Side-chain edits in a nanobody against the ribonuclease P protein

The target is the ribonuclease P protein component from Rhodocyclales.

Target sequence: MSRVHQAEQAAVVSYAYPRTYRLCKTDDYSSVFAFRKAIRGRYFMLHYRPNGGSSARFGAVIAKRLAKRAVQRNLLKRLGRETFRLRRDDLPGCDLILRLNASVKGASKAQLREDIVTLLQRLPR

Starting nanobody, numbered sequentially along the chain: QLQLVESGGGLVQAGGSMRLSCAASRNIEDYFVGWHRQAPGKQRELVAKIFFEMIDYADSVKGRFTISRDNTKNTVYLQMNSLKVEDTAVYYCAAVPSFSFRLYWGQGTQVTVSS

Folding the sequences together gives this model.
Amino acid sequence: MSRVHQAEQAAVVSYAYPRTYRLCKTDDYSSVFAFRKAIRGRYFMLHYRPNGGSSARFGAVIAKRLAKRAVQRNLLKRLGRETFRLRRDDLPGCDLILRLNASVKGASKAQLREDIVTLLQRLPR
Amino acid sequence: QLQLVESGGGLVQAGGSMRLSCAASRNIEDYFVGWHRQAPGKQRELVAKIFFEMIDYADSVKGRFTISRDNTKNTVYLQMNSLKVEDTAVYYCAAVPSFSFRLYWGQGTQVTVSS
Repeated sequence: MSRVHQAEQAAVVSYAYPRTYRLCKTDDYSSVFAFRKAIRGRYFMLHYRPNGGSSARFGAVIAKRLAKRAVQRNLLKRLGRETFRLRRDDLPGCDLILRLNASVKGASKAQLREDIVTLLQRLPR
Repeated sequence: QLQLVESGGGLVQAGGSMRLSCAASRNIEDYFVGWHRQAPGKQRELVAKIFFEMIDYADSVKGRFTISRDNTKNTVYLQMNSLKVEDTAVYYCAAVPSFSFRLYWGQGTQVTVSS
């Protein structure tokens, strides 16, 4: 088994969040925000827009003013992506933006995850 | 209210470089921010825009221009390399809050590229 083959397997496992399920362009983000629909959670807001397709797409934005350390911001983004990935097949065809909207001081990872799960469950069908 | 002030324009020889700055009067971390340009007799066109980690460029400037930001200074930059006479224009900074259609424009800065 070559190093290239092992690297390809690791890359597939590491990136089980392919581009077809990811919001990548500034226009994707602006189109969701322009739709003006959002669900407020305890720590996050979930902005959404129906996309006319059968699959949801996801992006996350974490402002530095609410989470000052890069490690913390990266943790929050990964938590959002992981939660989305695990529930993707049960979501409506919407473009989704998870946005941090409050301090996470004193919040456990479990509390943050449950907030995201609840927001995803509240998407209109 | 948001105020945007462009600076850094001027005269430069073709092949040269120049950096434009757009200073905002308040934090714009969660705004969509873009550089536009308008050459004499032409329509204003988007050059580059940035939102968090997402960056888009017009095809005519890809590989030559770089947009970046420093949120501690509420400033967005446009680094322009390998400048061409065709890049001559007034360059404008524009910003849009994530949740609003309110578009803010700066007053512009002239960039002139001589051959």

All structures and outcomes here are computed predictions, untested by experiment.

1. The first variant carries Phe99Tyr in the binder's CDR3. Phe99 rests against the target's Phe33, His47 and Arg99, and its backbone hydrogen-bonds to target Arg36. The prediction classes Phe99Tyr as affinity-preserving, so the starting nanobody remains the working design. The tyrosine makes no consistent contact, which suggests that the original ring's packing adds little here.

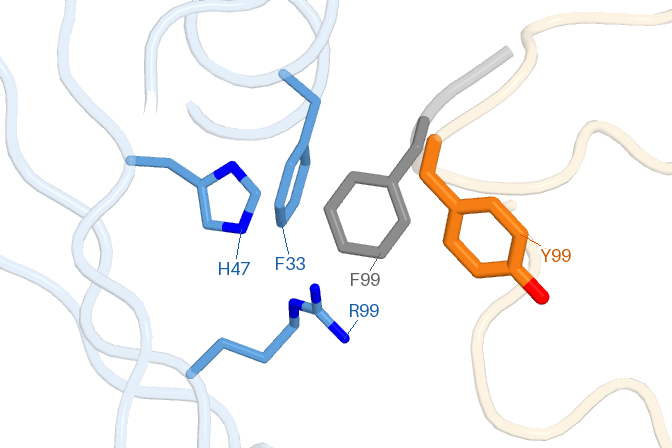
Phe99Tyr beside target Phe33, His47 and Arg99, with the old side chain in gray, the new one in orange and target residues in blue. Each close-up shows one of several predicted models, with close polar atoms joined by dashes; a bond that most other predictions lack is treated as absent in the text.

2. Phe52Ala removes a CDR2 ring that lies against the target's Val61 and Ala63. With Phe52Ala in place, the binder is predicted to fall far short of the working design. The model cannot place it on the target with confidence. A methyl group is probably too small to cover this hydrophobic patch.

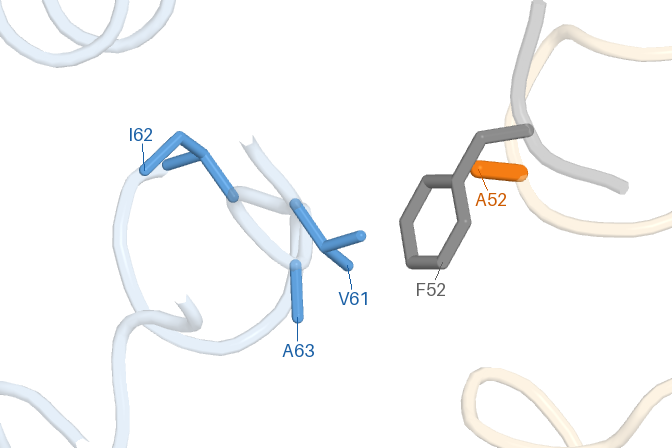
Phe52Ala with target Val61, Ile62 and Ala63.

3. Glu53Asn replaces a CDR2 acid that forms a salt bridge with target Lys77. The model says Glu53Asn weakens the interface. Asparagine finds no stable partner, and the binder's Met54 and Asp56 lose their packing against target Thr26. The charge pair may both attract the target and steady the neighboring part of the loop.

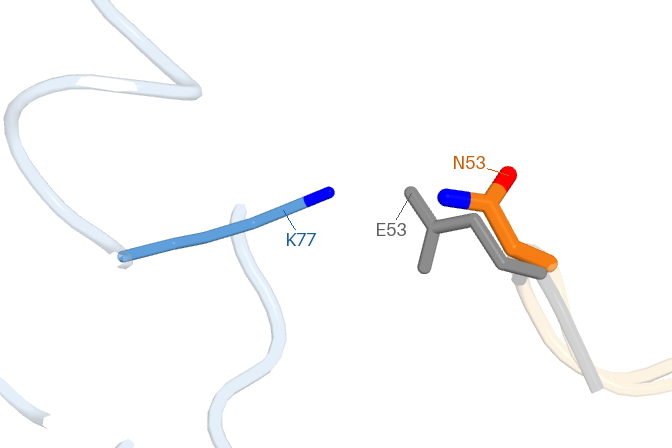
Glu53Asn with target Lys77.

4. Phe99Thr puts a small, branched side chain where the ring meets the target's Phe33, His47 and Arg99. From what the model says, Phe99Thr likely has little effect on binding, and it is not carried forward. Threonine has no lasting contact with the target, again suggesting that a residue can touch several neighbors and still be dispensable.

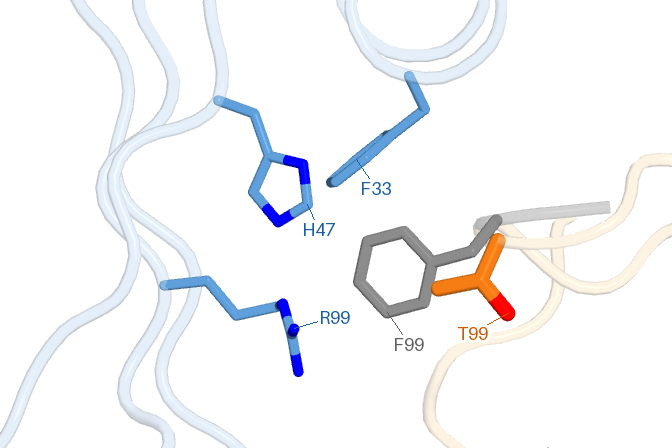
Phe99Thr with target Phe33, His47 and Arg99.

5. Phe51Met changes a CDR2 ring that sits among the target's Tyr29, Phe33 and Val61. According to the prediction, Phe51Met makes the binder far worse at holding the target. No reliable bound arrangement emerges. Methionine is also hydrophobic, so the site probably needs the flat, rigid shape of a ring against its two aromatic residues.

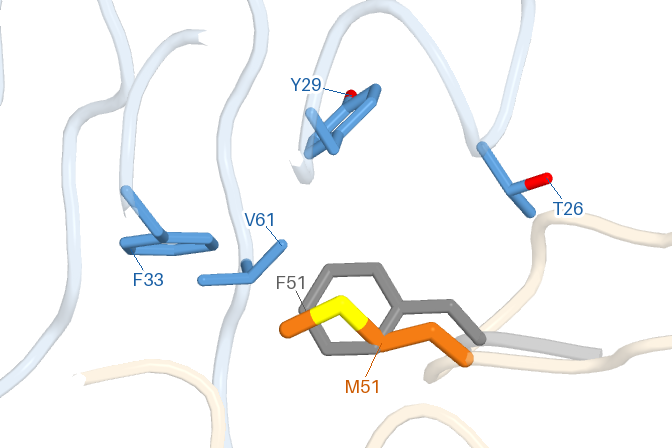
Phe51Met with target Thr26, Tyr29, Phe33 and Val61.

6. This variant combines Phe99Tyr and Phe101Ile in CDR3. Phe99 contacts the target's Phe33, His47, Arg99 and Arg36, while Phe101 lies against target Ala34 and Arg36. Predicted target engagement is comparable to that of the working design, which stays unchanged. This time Tyr99 keeps the ring's packing and hydrogen-bonds to target Arg99, whereas Ile101 only grazes Arg36. A gain and a loss may cancel, or neither may matter much.

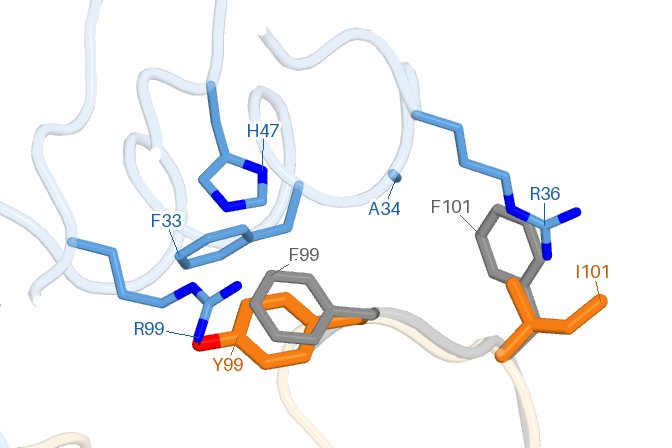
Phe99Tyr and Phe101Ile with target Phe33, Ala34, Arg36, His47 and Arg99.

7. Phe52Tyr adds a hydroxyl to the ring covering the target's Val61 and Ala63. The prediction classes Phe52Tyr as affinity-enhancing, and this variant becomes the working design. Tyrosine keeps both contacts. Elsewhere, binder Ser98 gains a hydrogen bond to target Arg99, and binder Phe99 leaves target Phe33. The hydroxyl has no evident partner, so the contacts do not directly explain the gain, though the binder may sit a little differently.

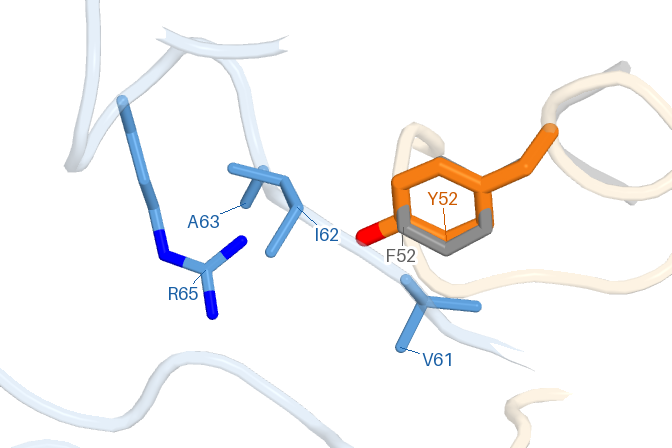
Phe52Tyr with target Val61, Ile62, Ala63 and Arg65.

8. Glu53Asp and Ser98Lys come together. Glu53 pairs with target Lys77, and Ser98 in CDR3 touches target Phe33 and hydrogen-bonds to Arg99. With both in place, the binder is predicted to underperform the working design. Asp53 keeps the salt bridge. Lys98 lies against the target's Phe33 and Arg99, bringing its positive charge close to Arg65 and Arg99. Binder Phe99 regains target Phe33, while binder Phe101 loses Arg36. Repulsion is a plausible cause, but neither edit is tested alone.

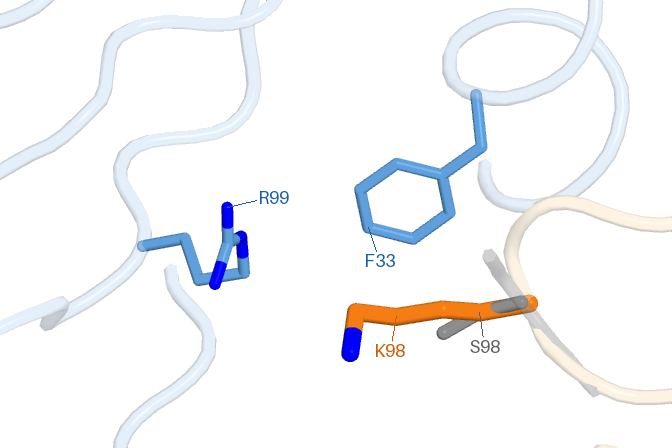
Ser98Lys with target Phe33 and Arg99.

9. Asp56Arg reverses the charge of a CDR2 residue that rests on target Thr26 and hydrogen-bonds to its backbone and side chain. The model says Asp56Arg leaves the interface about as strong as before, so Asp56 stays. Arginine instead forms a salt bridge with target Asp27, and binder Met54 exchanges its contact with target Thr26 for one with Cys24. One set of polar interactions seems to substitute for another.

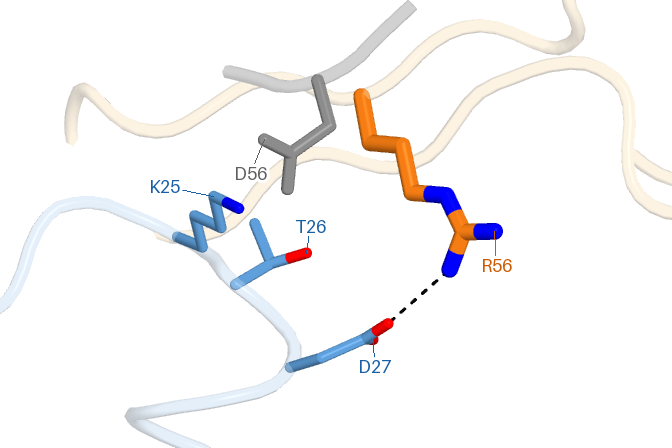
Asp56Arg with target Lys25, Thr26 and Asp27.

10. Phe101Leu replaces the ring beside the target's Ala34 and Arg36 with a smaller aliphatic group. Going by the model, Phe101Leu likely makes little difference to binding, and it is not adopted. Leucine reaches Ala34 only, which suggests that packing against Arg36 from this position is worth little.

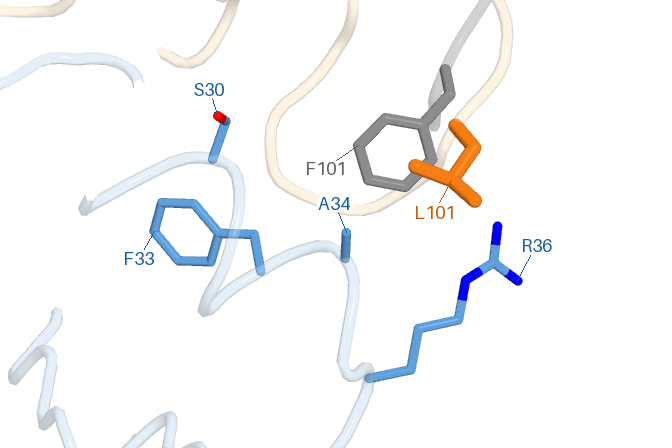
Phe101Leu with target Ser30, Phe33, Ala34 and Arg36.

11. This variant pairs Phe32Tyr with Tyr52Phe. Phe32 in CDR1 nestles among Thr26, Tyr29, Ser30 and Phe33 on a target helix, and Tyr52 covers target Val61 and Ala63. According to the prediction, the pair makes the binder far worse at holding the target. The model finds no convincing placement. Tyr52Phe undoes an earlier gain, but the starting design docks with Phe52, so Phe32Tyr probably contributes too. Its hydroxyl may not fit against the helix, although no variant isolates it.

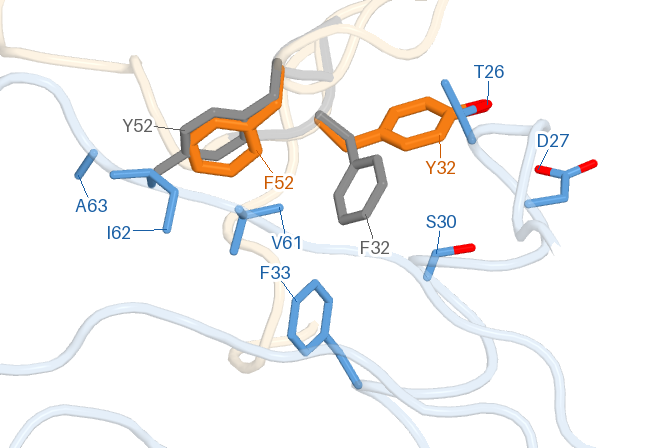
Phe32Tyr and Tyr52Phe laid onto the earlier design's pose, with target Thr26, Asp27, Ser30, Phe33, Val61, Ile62 and Ala63.

12. Lys49Tyr changes a CDR2 lysine that leans on target Thr26 and forms a salt bridge with Asp27. Predicted target engagement is greatly reduced relative to the working design. The binder's position becomes too uncertain for contacts to be read. Tyrosine cannot supply the positive charge, and its ring may crowd a space suited to a slender chain.

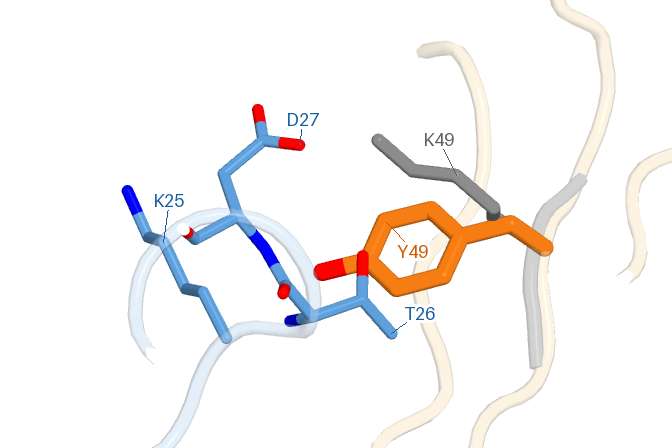
Lys49Tyr laid onto the earlier design's pose, with target Lys25, Thr26 and Asp27.

13. Ser98Met and Phe101Asp both alter CDR3. Ser98 contacts the target's Phe33 and Arg99, and Phe101 its Ala34 and Arg36. With these edits in place, the binder is predicted to outperform the working design by a wide margin, and both are carried forward. Met98 lies against target Phe33 and Arg99, while Asp101 only brushes Arg36. Binder Phe99 recovers its contact with Phe33 and its backbone hydrogen bond to Arg36. Methionine may fill the space better than serine, and an acid may suit the basic surroundings, but this variant cannot separate the two effects.

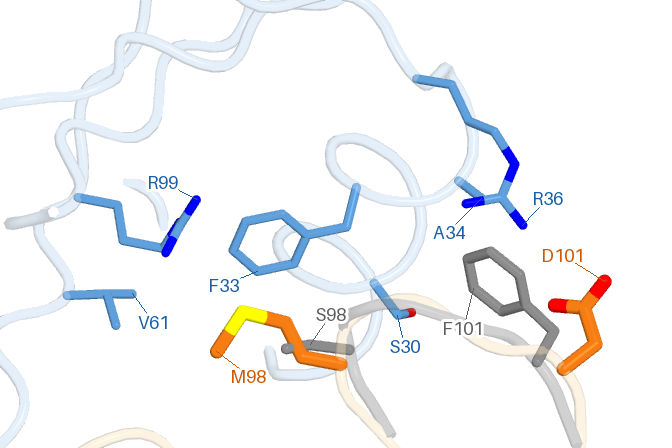
Ser98Met and Phe101Asp with target Ser30, Phe33, Ala34, Arg36, Val61 and Arg99.

14. Asp101Gln removes the charge from a residue in marginal contact with target Arg36. The model says Asp101Gln leaves the strength of the interface intact, and the working design keeps Asp101. Glutamine just skims target Ala34. The negative charge therefore seems unnecessary, which points indirectly to Met98 in the previous gain, though removing the Phe101 ring could also have helped.

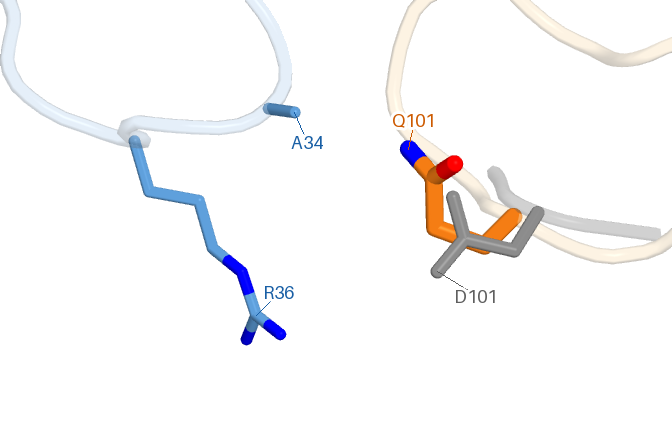
Asp101Gln with target Ala34 and Arg36.

15. Phe32Leu replaces the CDR1 ring set among the target's Thr26, Tyr29, Ser30 and Phe33. From what the model says, Phe32Leu likely diminishes binding sharply. Leucine retains only the contact with Thr26, and apparently cannot span the helix face. Together with the variant containing Tyr32, this suggests a site closely matched to phenylalanine.

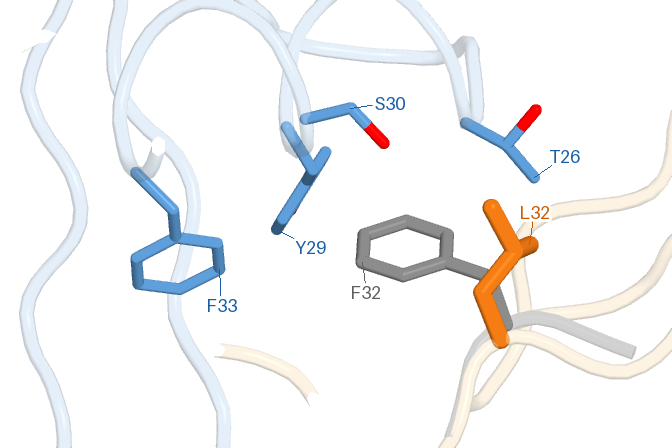
Phe32Leu with target Thr26, Tyr29, Ser30 and Phe33.

16. Phe99Asp introduces an acid where the ring meets the target's Phe33, His47 and Arg99 and the backbone bonds to Arg36. According to the prediction, Phe99Asp makes the binder worse at holding the target. Aspartate keeps only a glancing contact with Arg36. Since tyrosine and threonine can shed the same contacts without penalty, the cost may lie in partly removing water from a charge that finds no salt bridge. The ring may also matter more in the edited CDR3.

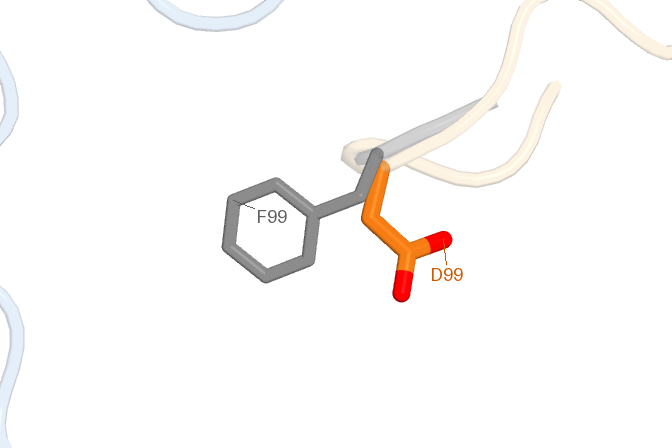
Phe99Asp with the old binder laid onto the new pose and no target residue near enough to be drawn.

17. Met54Ile changes a CDR2 side chain that runs along the target's Cys24, Lys25, Thr26 and Tyr29. The prediction classes Met54Ile as affinity-enhancing, and the edit joins the working design. Isoleucine keeps all of these contacts except Cys24, so contacts alone do not explain the gain. A stiffer, branched side chain may give up less freedom of movement on binding.

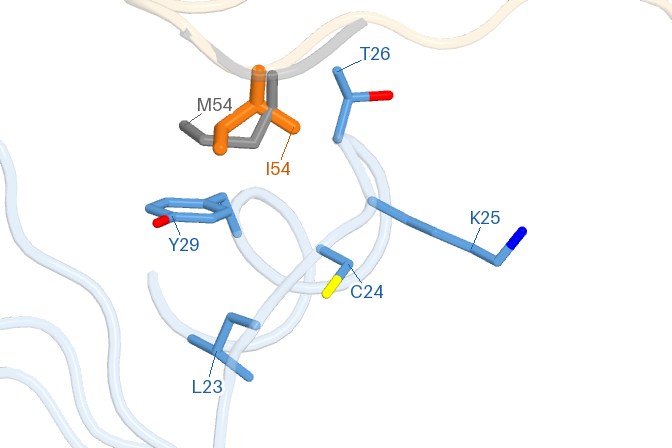
Met54Ile with target Leu23, Cys24, Lys25, Thr26 and Tyr29.

The best design overall carries Phe52Tyr, Met54Ile, Ser98Met and Phe101Asp. It ranks far above the starting nanobody in the predictions, and its interface is modelled with confidence.

Final sequence: QLQLVESGGGLVQAGGSMRLSCAASRNIEDYFVGWHRQAPGKQRELVAKIFYEIIDYADSVKGRFTISRDNTKNTVYLQMNSLKVEDTAVYYCAAVPMFSDRLYWGQGTQVTVSS

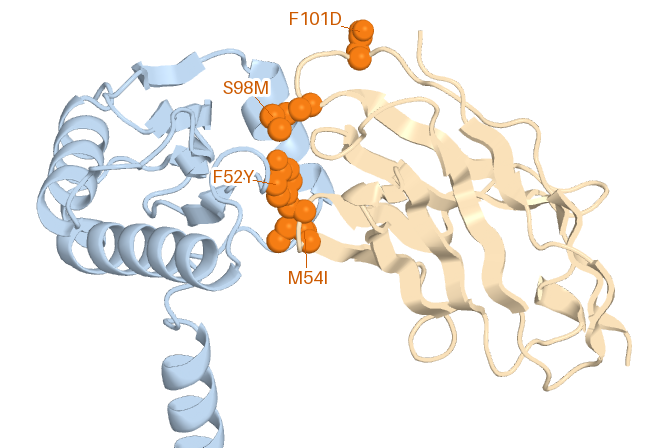
The whole final complex, with the target in pale blue, the binder in pale orange and the side chains that differ from the start as orange spheres.

Against this target, the predictions favor an aromatic core on the binder: Phe32 on the target helix from Thr26 to Phe33, Phe51 among target Tyr29, Phe33 and Val61, and a ring at position 52, preferably tyrosine, over target Val61 and Ala63. Around that core they favor complementary charges, with binder Lys49 facing target Asp27 and binder Glu53 facing target Lys77. The binder's Glu29 and Asp30 also pair with target Arg65, though no variant tests them.

Isoleucine is preferred to methionine at binder position 54, and methionine appears to suit position 98, although it is only introduced alongside another edit. There is more freedom elsewhere in the binder: position 56 accepts aspartate or arginine, position 101 takes varied side chains, and position 99 tolerates tyrosine or threonine in the starting design.

The predictions argue against replacing the core rings with nonaromatic side chains, giving up the salt bridges at binder positions 49 and 53, or placing aspartate at 99. On the less certain evidence of paired edits, they also disfavor tyrosine at 32 and a positive charge at 98, close to the target's arginines.